# Designing a minibinder for a glycosyltransferase

The target is a glycosyltransferase, or possibly one domain of it: MTHTIGIVAHTKRAEQAHRLMETVGAAYMSIDNGTLGCETNHRKVWQHLTRHNTNWLVVLEDDAIPCNNFRDQLDAALAVAPTPVVSLYLGRERPREYQQRIAKAADTTAHWLTCRRLLHAVGIAIHADLVPHMLNQLPNGKPIDEAISAWARHQGHTIAYTWPSLIDHADTPSLTGRRGPAPGRVAWRHGDRDQWTSDTHPL

The starting binder has 82 residues: MKKKAEIIEVRVEASLSLDGKKLKIEIRIKIKSKDGEKEFPTKVIKFPFKNLSKEDLEQIAINSAKRQASRALEEFKKESKQ

The predicted pose of the binder on its target:
């Protein structure tokens, strides 16, 4: 395996998170009851993963839905990743300003969509050599995807999105209660490939 | 009991392109055992980077070397047991 997977989970989804851990062969999971908060829980998982010596560190949220043969797909895709900062998920509905750009790119034959922003936290892969530097420089007071996005932009890393997404998102109600259900917040295209290339299409 | 294999050299060369957009890290590792020395192939890591300080470059290079040395030693031990 060229990657190590960690899971960020909430106690209200603990059984789902344990099934995900078994399905993807995650090495670590941090279950939070809300005391840490989402950003802190993500940082905890990223920090733990740095003890591993694989080339890629991968963090999934507990409501991630992996594609078929996810571990093999992830190995194949990451072997040809065009950037060191990868998102495994590209969603419908949010953020609204990207939806037309994704729609225009949807018929591409490229295996990666690229842009300057990390739009989601459902599934993120980062080259392990960069993660300690990222953790030392992450801005505080932001959702983790926005914090990583700011760091990557400052370092000049373009974000590469697997196309199709290797991870889907469960369309279930928010656990915090601050947002209602988000119907349609699922991947534009979820699936796998027989073979992965480094070909990109900019969003 | 006694160490059968040990890392005897880790050489790291890091360079930044003139435009500052590409960081290249070359890592060479030698492992010694009773049966002789094995040099693992040079690992080349390339990233698009900007706004790296010298300290950042050094830290990334050191972390990369530690990671690759750990992997090389684990691989060598697996081969020796078979």
């Amino acid at each position: 395996m060229t990657h190590t997977i960690g899971i960020v989970a909430h106690t209200k989804r603990a059984e789902q998170a344990h099934r995900l851990m078994e399905t993807v062969g995650a090495a670590y999971m941090s279950i939070d009851n809300g005391t840490l908060g989402c950003e802190t829980n993500h940082r905890k998982v990223w920090q733990h993963l740095t003890r591993h010596n694989t080339n890629w560190l991968v963090v999934l949220e507990d409501d991630a839905i992996p594609c078929n043969n996810f571990r093999d797909q992830l190995d194949a895709a990451l072997a040809v990743a065009p950037t060191p900062v990868v998102s495994l998920y590209l969603g419908r509905e949010r953020p609204r300003e990207y939806q037309q750009r994704i729609a225009k790119a949807a018929d591409t034959t490229a295996h990666w969509l690229t842009c300057r922003r990390l739009l989601h936290a459902v599934g993120i892969a980062i080259h392990a050599d960069l993660v300690p530097h990222m953790l030392n420089q992450l801005p505080n007071g932001k959702p983790i995807d926005e914090a990583i996005s700011a760091w990557a932009r400052h370092q000049g890393h373009t974000i590469a999105y697997t196309w199709p997404s290797l991870i889907d998102h469960a369309d279930t109600p928010s656990l915090t209660g601050r947002r209602g259900p988000a119907p349609g917040r699922v991947a534009w295209r979820h699936g796998d490939r027989d073979q992965w290339t480094s070909d990109t299409h900019p969003l | 009991m006694k160490k059968k294999a040990e890392i005897i050299e880790v050489r790291v060369e890091a360079s930044l392109s003139l435009d500052g957009k590409k960081l290249k890290i070359e890592i060479r590792i030698k492992i010694k055992s009773k049966d002789g020395e094995k040099e693992f192939p040079t690992k080349v890591i390339k990233f698009p980077f900007k706004n790296l300080s010298k300290e950042d470059l050094e830290q990334i290079a050191i972390n990369s070397a530690k990671r690759q040395a750990s992997r090389a030693l684990e691989e060598f031990k697996k081969e020796s047991k078979q």

On the target, the site runs from a polar loop (N53, T54, N55), across a central patch (P84 and the stretch from H127 to Q137), to residues R153 through H157. The starting binder lays its helix along the polar loop and central patch. Its fourth strand and the following loop reach from that patch to target H154 through H157.

All structures and outcomes here are computed rather than measured, with each mutation judged by how a structure prediction model scores the interface. Each trial is built on and compared with the reference, the best design so far.

## The helix and outlying positions

What does Q59M+R71Q do in the binder's helix? It comes out ahead in the prediction and becomes the reference. Binder Q59 has no steady partner, whereas methionine lies against target H133. At position 71, arginine only rests on target N53, while glutamine hydrogen-bonds to that residue's backbone and to target N55. Elsewhere, binder F49, D56 and I60 gain contacts with target Q155, Q137 and L130, respectively. Both a nonpolar chain on a histidine ring and an amide beside a polar loop make chemical sense, but this trial cannot divide the credit.

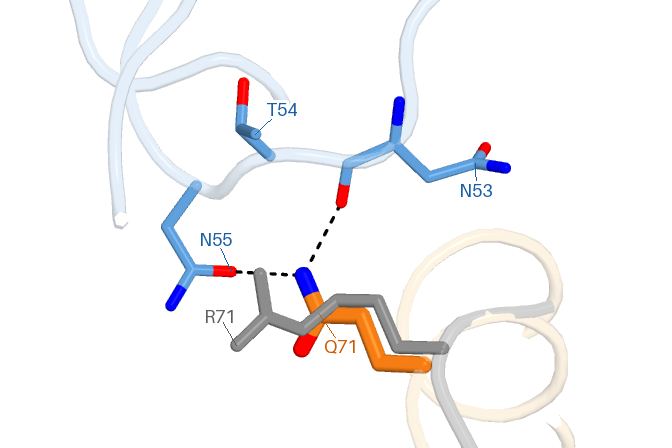
R71Q beside target N53, T54 and N55, with the old side chain in gray, the new one in orange and target residues in blue. Dashes in these pictures mark polar contacts in a single prediction; the description keeps to bonds found in a majority of the models.

How does K3E+K38I, in an early loop and the third strand, compare? It is a poorer predicted binder and is set aside. Neither position holds a contact with the target before or after, although binder F49 loses touch with target Q155. The mutations make the binder more negative, but the contacts offer no clear explanation.

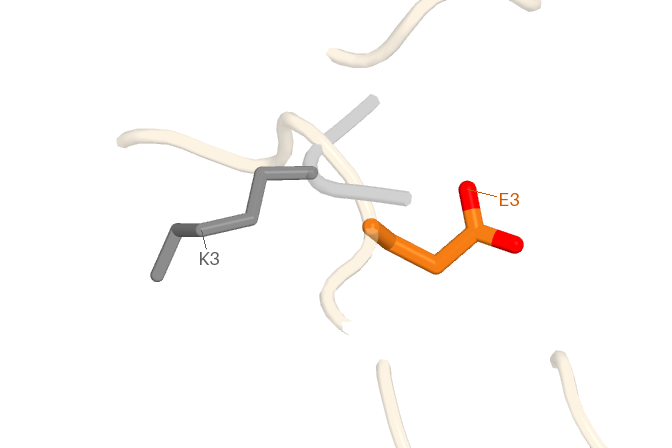
K3E, with no target residue near enough to be drawn.

What follows from I60M+R67L in the helix? The design is far inferior by the score, so the reference stays. In the reference, binder I60 sits against target L130 and H133. Binder R67 forms a salt bridge with target D129, hydrogen-bonds to the backbone of target H52 and T54, and touches N53 and A128. The variant cannot be placed on the target with confidence. Leucine can make none of arginine's polar side-chain bonds, which is a plausible cause, though I60M may also contribute.

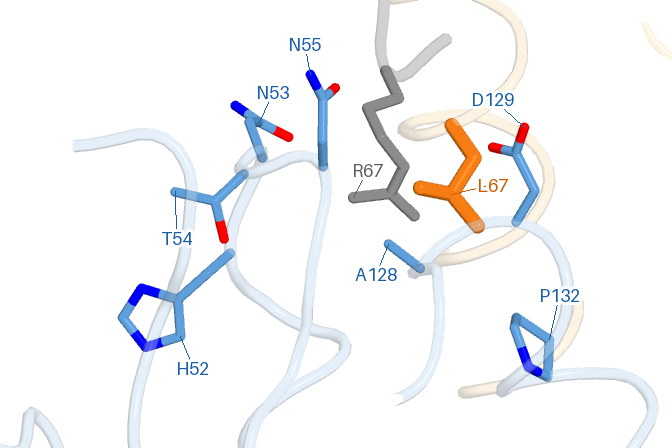
R67L among target H52, N53, T54, N55, A128, D129 and P132.

How does Q71N, farther along the helix, fare? It falls far behind in the prediction and is dropped. Glutamine bonds to the backbone of target N53 and to target N55, while the asparagine variant has no reliable modelled position. The amide group is the same but sits one carbon closer to the helix, which suggests that reach matters here.

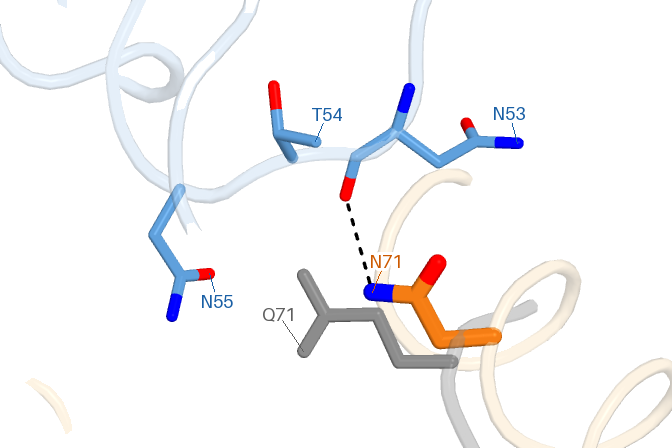
Q71N next to target N53, T54 and N55.

What about N63A, in the middle of the helix? This is a better predicted binder, and the mutation is carried forward. Asparagine only grazes target D129 and P132, whereas alanine settles against D129. Binder M59 gains contact with target N136, and binder S70 a hydrogen bond to target N53. Binder R67 trades its contacts with target A128 and the H52 and T54 backbone for a hydrogen bond to N55. A small, helix-favoring residue probably lets this face seat more comfortably.

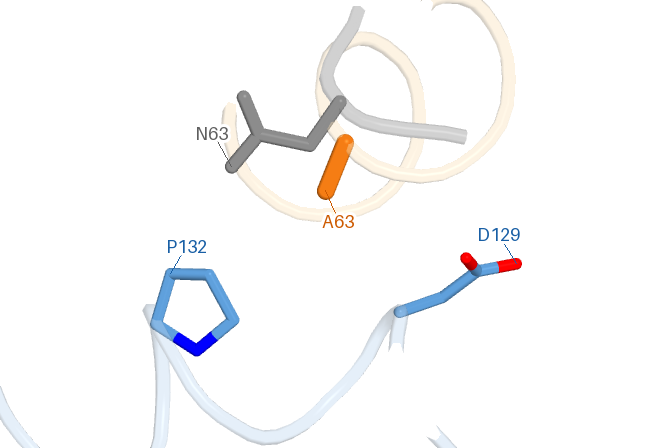
N63A opposite target D129 and P132.

## The strand, loop and helix face

What is the effect of F47E+F49W, in the fourth strand and the loop after it? The pair is inferior by the score and is not kept. Binder F47 covers target P84, H127, D129 and L130, but glutamate scarcely reaches P84. Tryptophan at 49 keeps phenylalanine's contacts with target L130, Q155 and H157, and binder E74 gains a hydrogen bond to target N53. Losing the ring at 47 and putting an acid near target D129 seems the likelier cause, though neither mutation is tested alone.

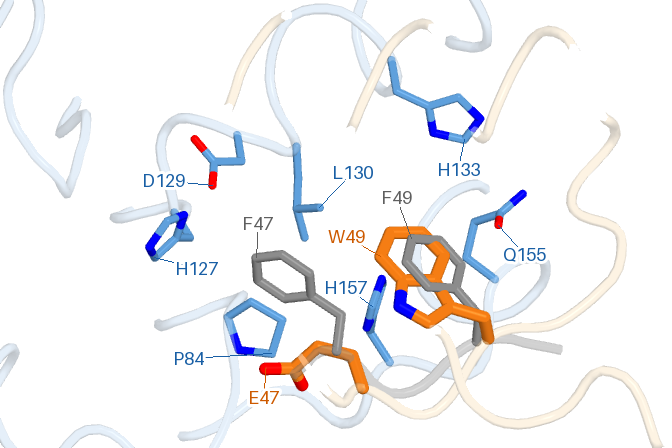
F47E+F49W with target P84, H127, D129, L130, H133, Q155 and H157.

Back on the helix, where does R67I land? It lands far behind the reference in the prediction. Arginine now rests on target N53 and T54, hydrogen-bonds to N55 and pairs with the charge of D129. With isoleucine, the model finds no trustworthy arrangement of the complex. A short, branched hydrocarbon appears ill suited to this polar surface.

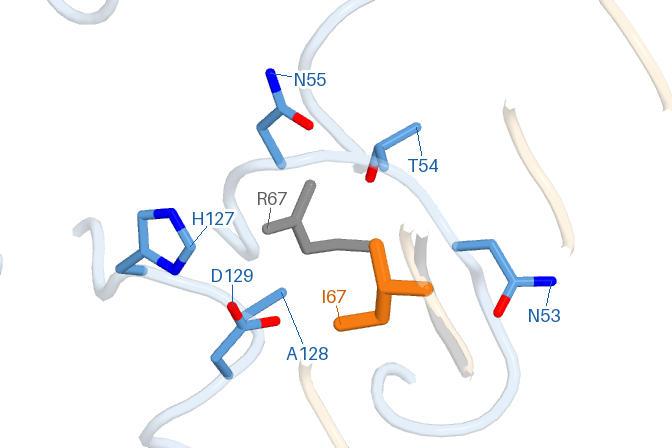
R67I, overlaid on the earlier design's pose, with target N53, T54, N55, H127, A128 and D129.

And R67L on its own? It too is a far poorer predicted binder, so arginine stays. The binder's placement again becomes uncertain, showing that R67L is enough to do the damage without I60M. Leucine suits helices better than isoleucine does, so their shared problem is probably the loss of arginine's charge, length and hydrogen bonding.

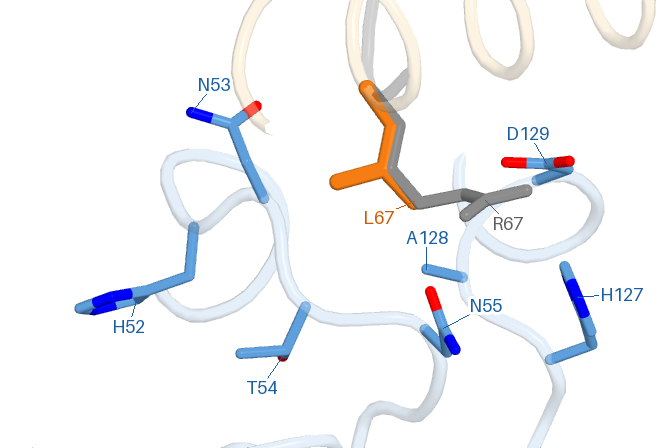
R67L, overlaid on the earlier design's pose, with target H52 through N55 and H127 through D129.

What happens with F49K in the loop? The prediction is about level, and the reference stands. Lysine gives up the ring's contacts with target L130, Q155 and H157. Backbone hydrogen bonds from binder P48 to target H157 and from binder K50 to target Q155 also disappear, while P48 gains contact with target G156. These losses cost surprisingly little, suggesting that this edge of the interface is adaptable.

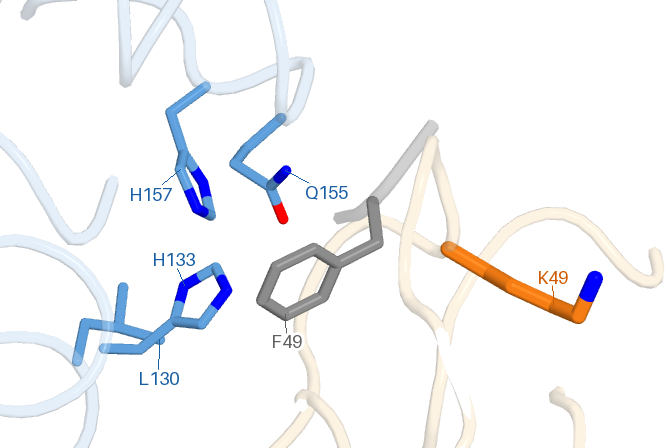
F49K near target L130, H133, Q155 and H157.

How does F49Y compare at the same spot? It roughly ties by the score and is not adopted. Tyrosine retains phenylalanine's partners and also touches and hydrogen-bonds to target H133, while binder I60 loses contact with target L130. Taken with the lysine result, this implies that position 49 has little influence, whether its contacts grow or vanish.

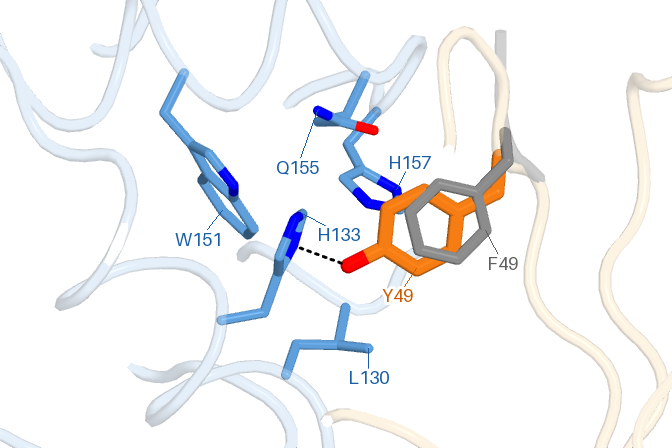
F49Y with target L130, H133, W151, Q155 and H157.

What comes of K50F+S70T, in the loop and helix? The design is far inferior by the score, and both mutations are discarded. Phenylalanine preserves lysine's backbone hydrogen bond with target Q155 and its contacts with Q155 and G156. Threonine still touches target N53 but lacks serine's hydrogen bond to it, and binder A63 comes away from target D129. A branched side chain might disturb how the helix sits, but these modest changes do not account for so large a drop, and either mutation could be responsible.

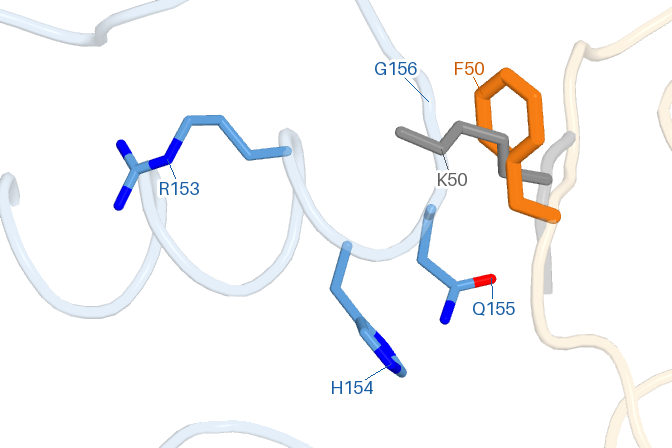
K50F beside target R153, H154, Q155 and G156.

## Around and behind the contact surface

What does L57I do near the start of the helix? It is superior by the score and joins the reference. Neither leucine nor isoleucine keeps a contact with the target. Nearby, binder P48 loses its backbone hydrogen bond to target H157 and gains contact with G156, binder N51 gains a hydrogen bond to target H154, and binder F49 leaves target L130 and Q155. The benefit may be indirect, through packing within the binder that repositions the loop.

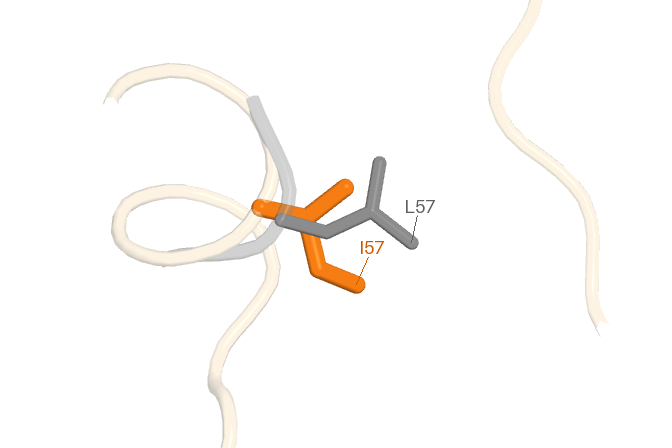
L57I, with no target residue close enough to appear.

How does V44S+S70A, in the fourth strand and helix, turn out? Predicted binding is essentially unchanged, and the pair is left behind. Position 44 has no lasting target contact with either side chain. Alanine at 70 still lies against target N53 without serine's hydrogen bond, so that bond looks dispensable, unless the mutations offset each other.

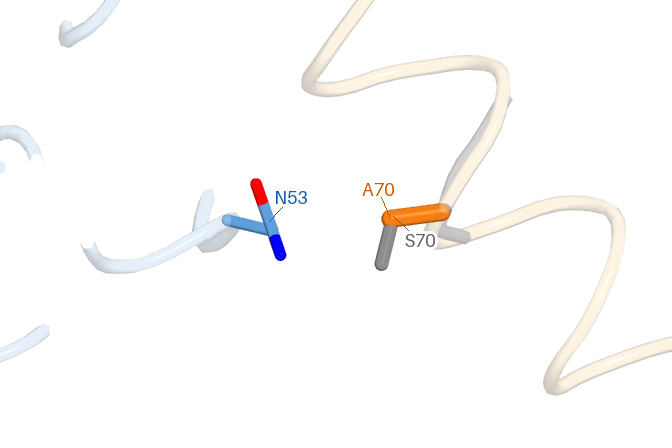
S70A next to target N53.

What about K46R+F76V, in the fourth strand and late in the helix? It comes out about even in the prediction, leaving the reference in place. Neither position engages the target steadily before or after, which is consistent with so little change.

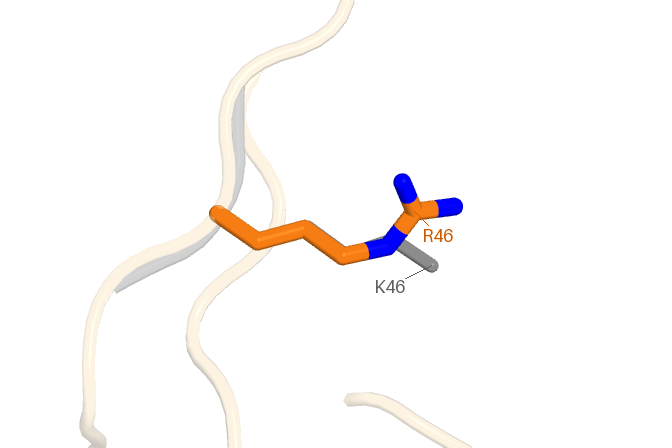
K46R, with no target residue within drawing range.

Where does F40E+I45L, in a loop and the fourth strand, leave the design? It comes out behind in the prediction and is not retained. Position 40 has no steady target partner in either form. Binder I45 rests against target H127, whereas leucine only brushes H127 and D129. Isoleucine's shape and preference for strands may suit this spot, but replacing F40 with a charged residue could also unsettle the binder's fold.

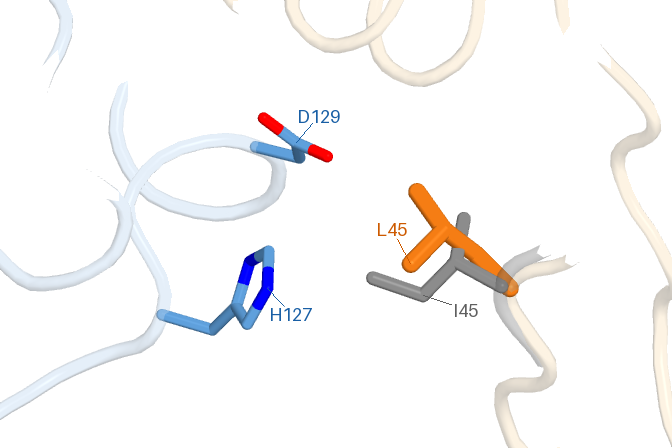
I45L beside target H127 and D129.

What does S70A do alone? It is on a par with the reference by the score, and serine is retained. Contact with target N53 again survives while the hydrogen bond goes. With no second mutation involved, this supports the inference that the hydroxyl adds little.

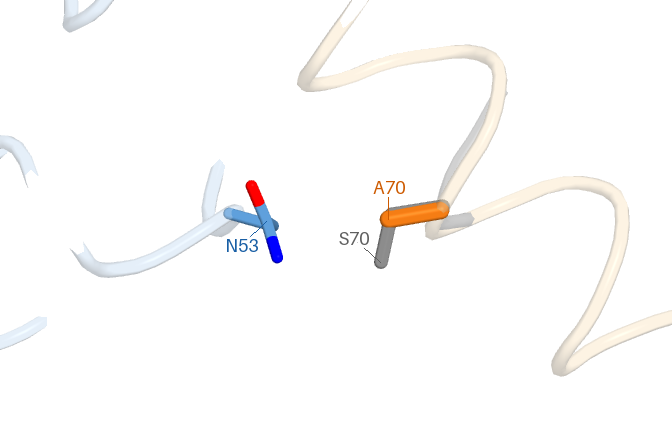
The single mutation S70A, with target N53.

How does I25R, in the second strand, fare? It makes a far poorer predicted binder and is rejected. Isoleucine has no steady target contact, while arginine forms a salt bridge with target D129. Binder F47 loses contact with D129, and binder N51 its backbone hydrogen bond to target Q155. Binder P48 swaps packing for a backbone hydrogen bond at target H157, and binder F49 gains target L130 and H157. Arginine may disrupt the binder's core or crowd an aspartate that binder R67 already engages, so a new salt bridge need not be an improvement.

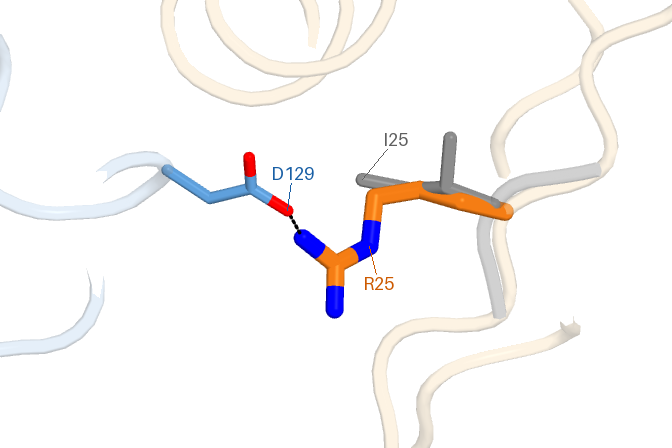
I25R with target D129.

## The whole interface

The best design carries L57I+Q59M+N63A+R71Q: MKKKAEIIEVRVEASLSLDGKKLKIEIRIKIKSKDGEKEFPTKVIKFPFKNLSKEDIEMIAIASAKRQASQALEEFKKESKQ

It is far superior to the starting binder by the score, and its interface is predicted with confidence.

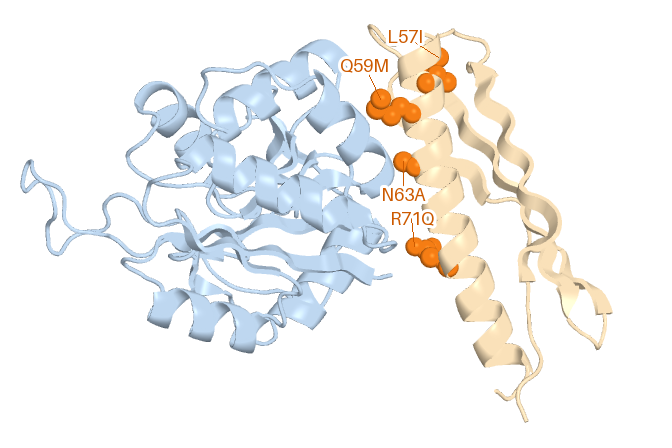
The final complex, with the target in pale blue, the binder in pale orange and side chains that differ from the start as orange spheres.

The predictions favor a helix that offers long polar side chains to target N53, N55 and D129. Binder R67 links the polar loop to the aspartate, and binder Q71 has the reach to hydrogen-bond with that loop. Beside target D129 and P132, alanine is preferred to asparagine at binder position 63.

Over the central patch, the favored design uses nonpolar side chains: binder M59 and I60 around target H133, and binder I45 and F47 around target H127. Their individual worth is less certain because each is changed only in a pair. Isoleucine at binder position 57 helps without direct contact. Position 49 tolerates lysine or tyrosine, and position 70 tolerates alanine.

The predictions argue against aliphatic replacements at binder position 67, a shorter amide at 71 and arginine at 25. They also disfavor the pairs K50F+S70T, F47E+F49W, F40E+I45L and K3E+K38I, without establishing which member of each does the harm.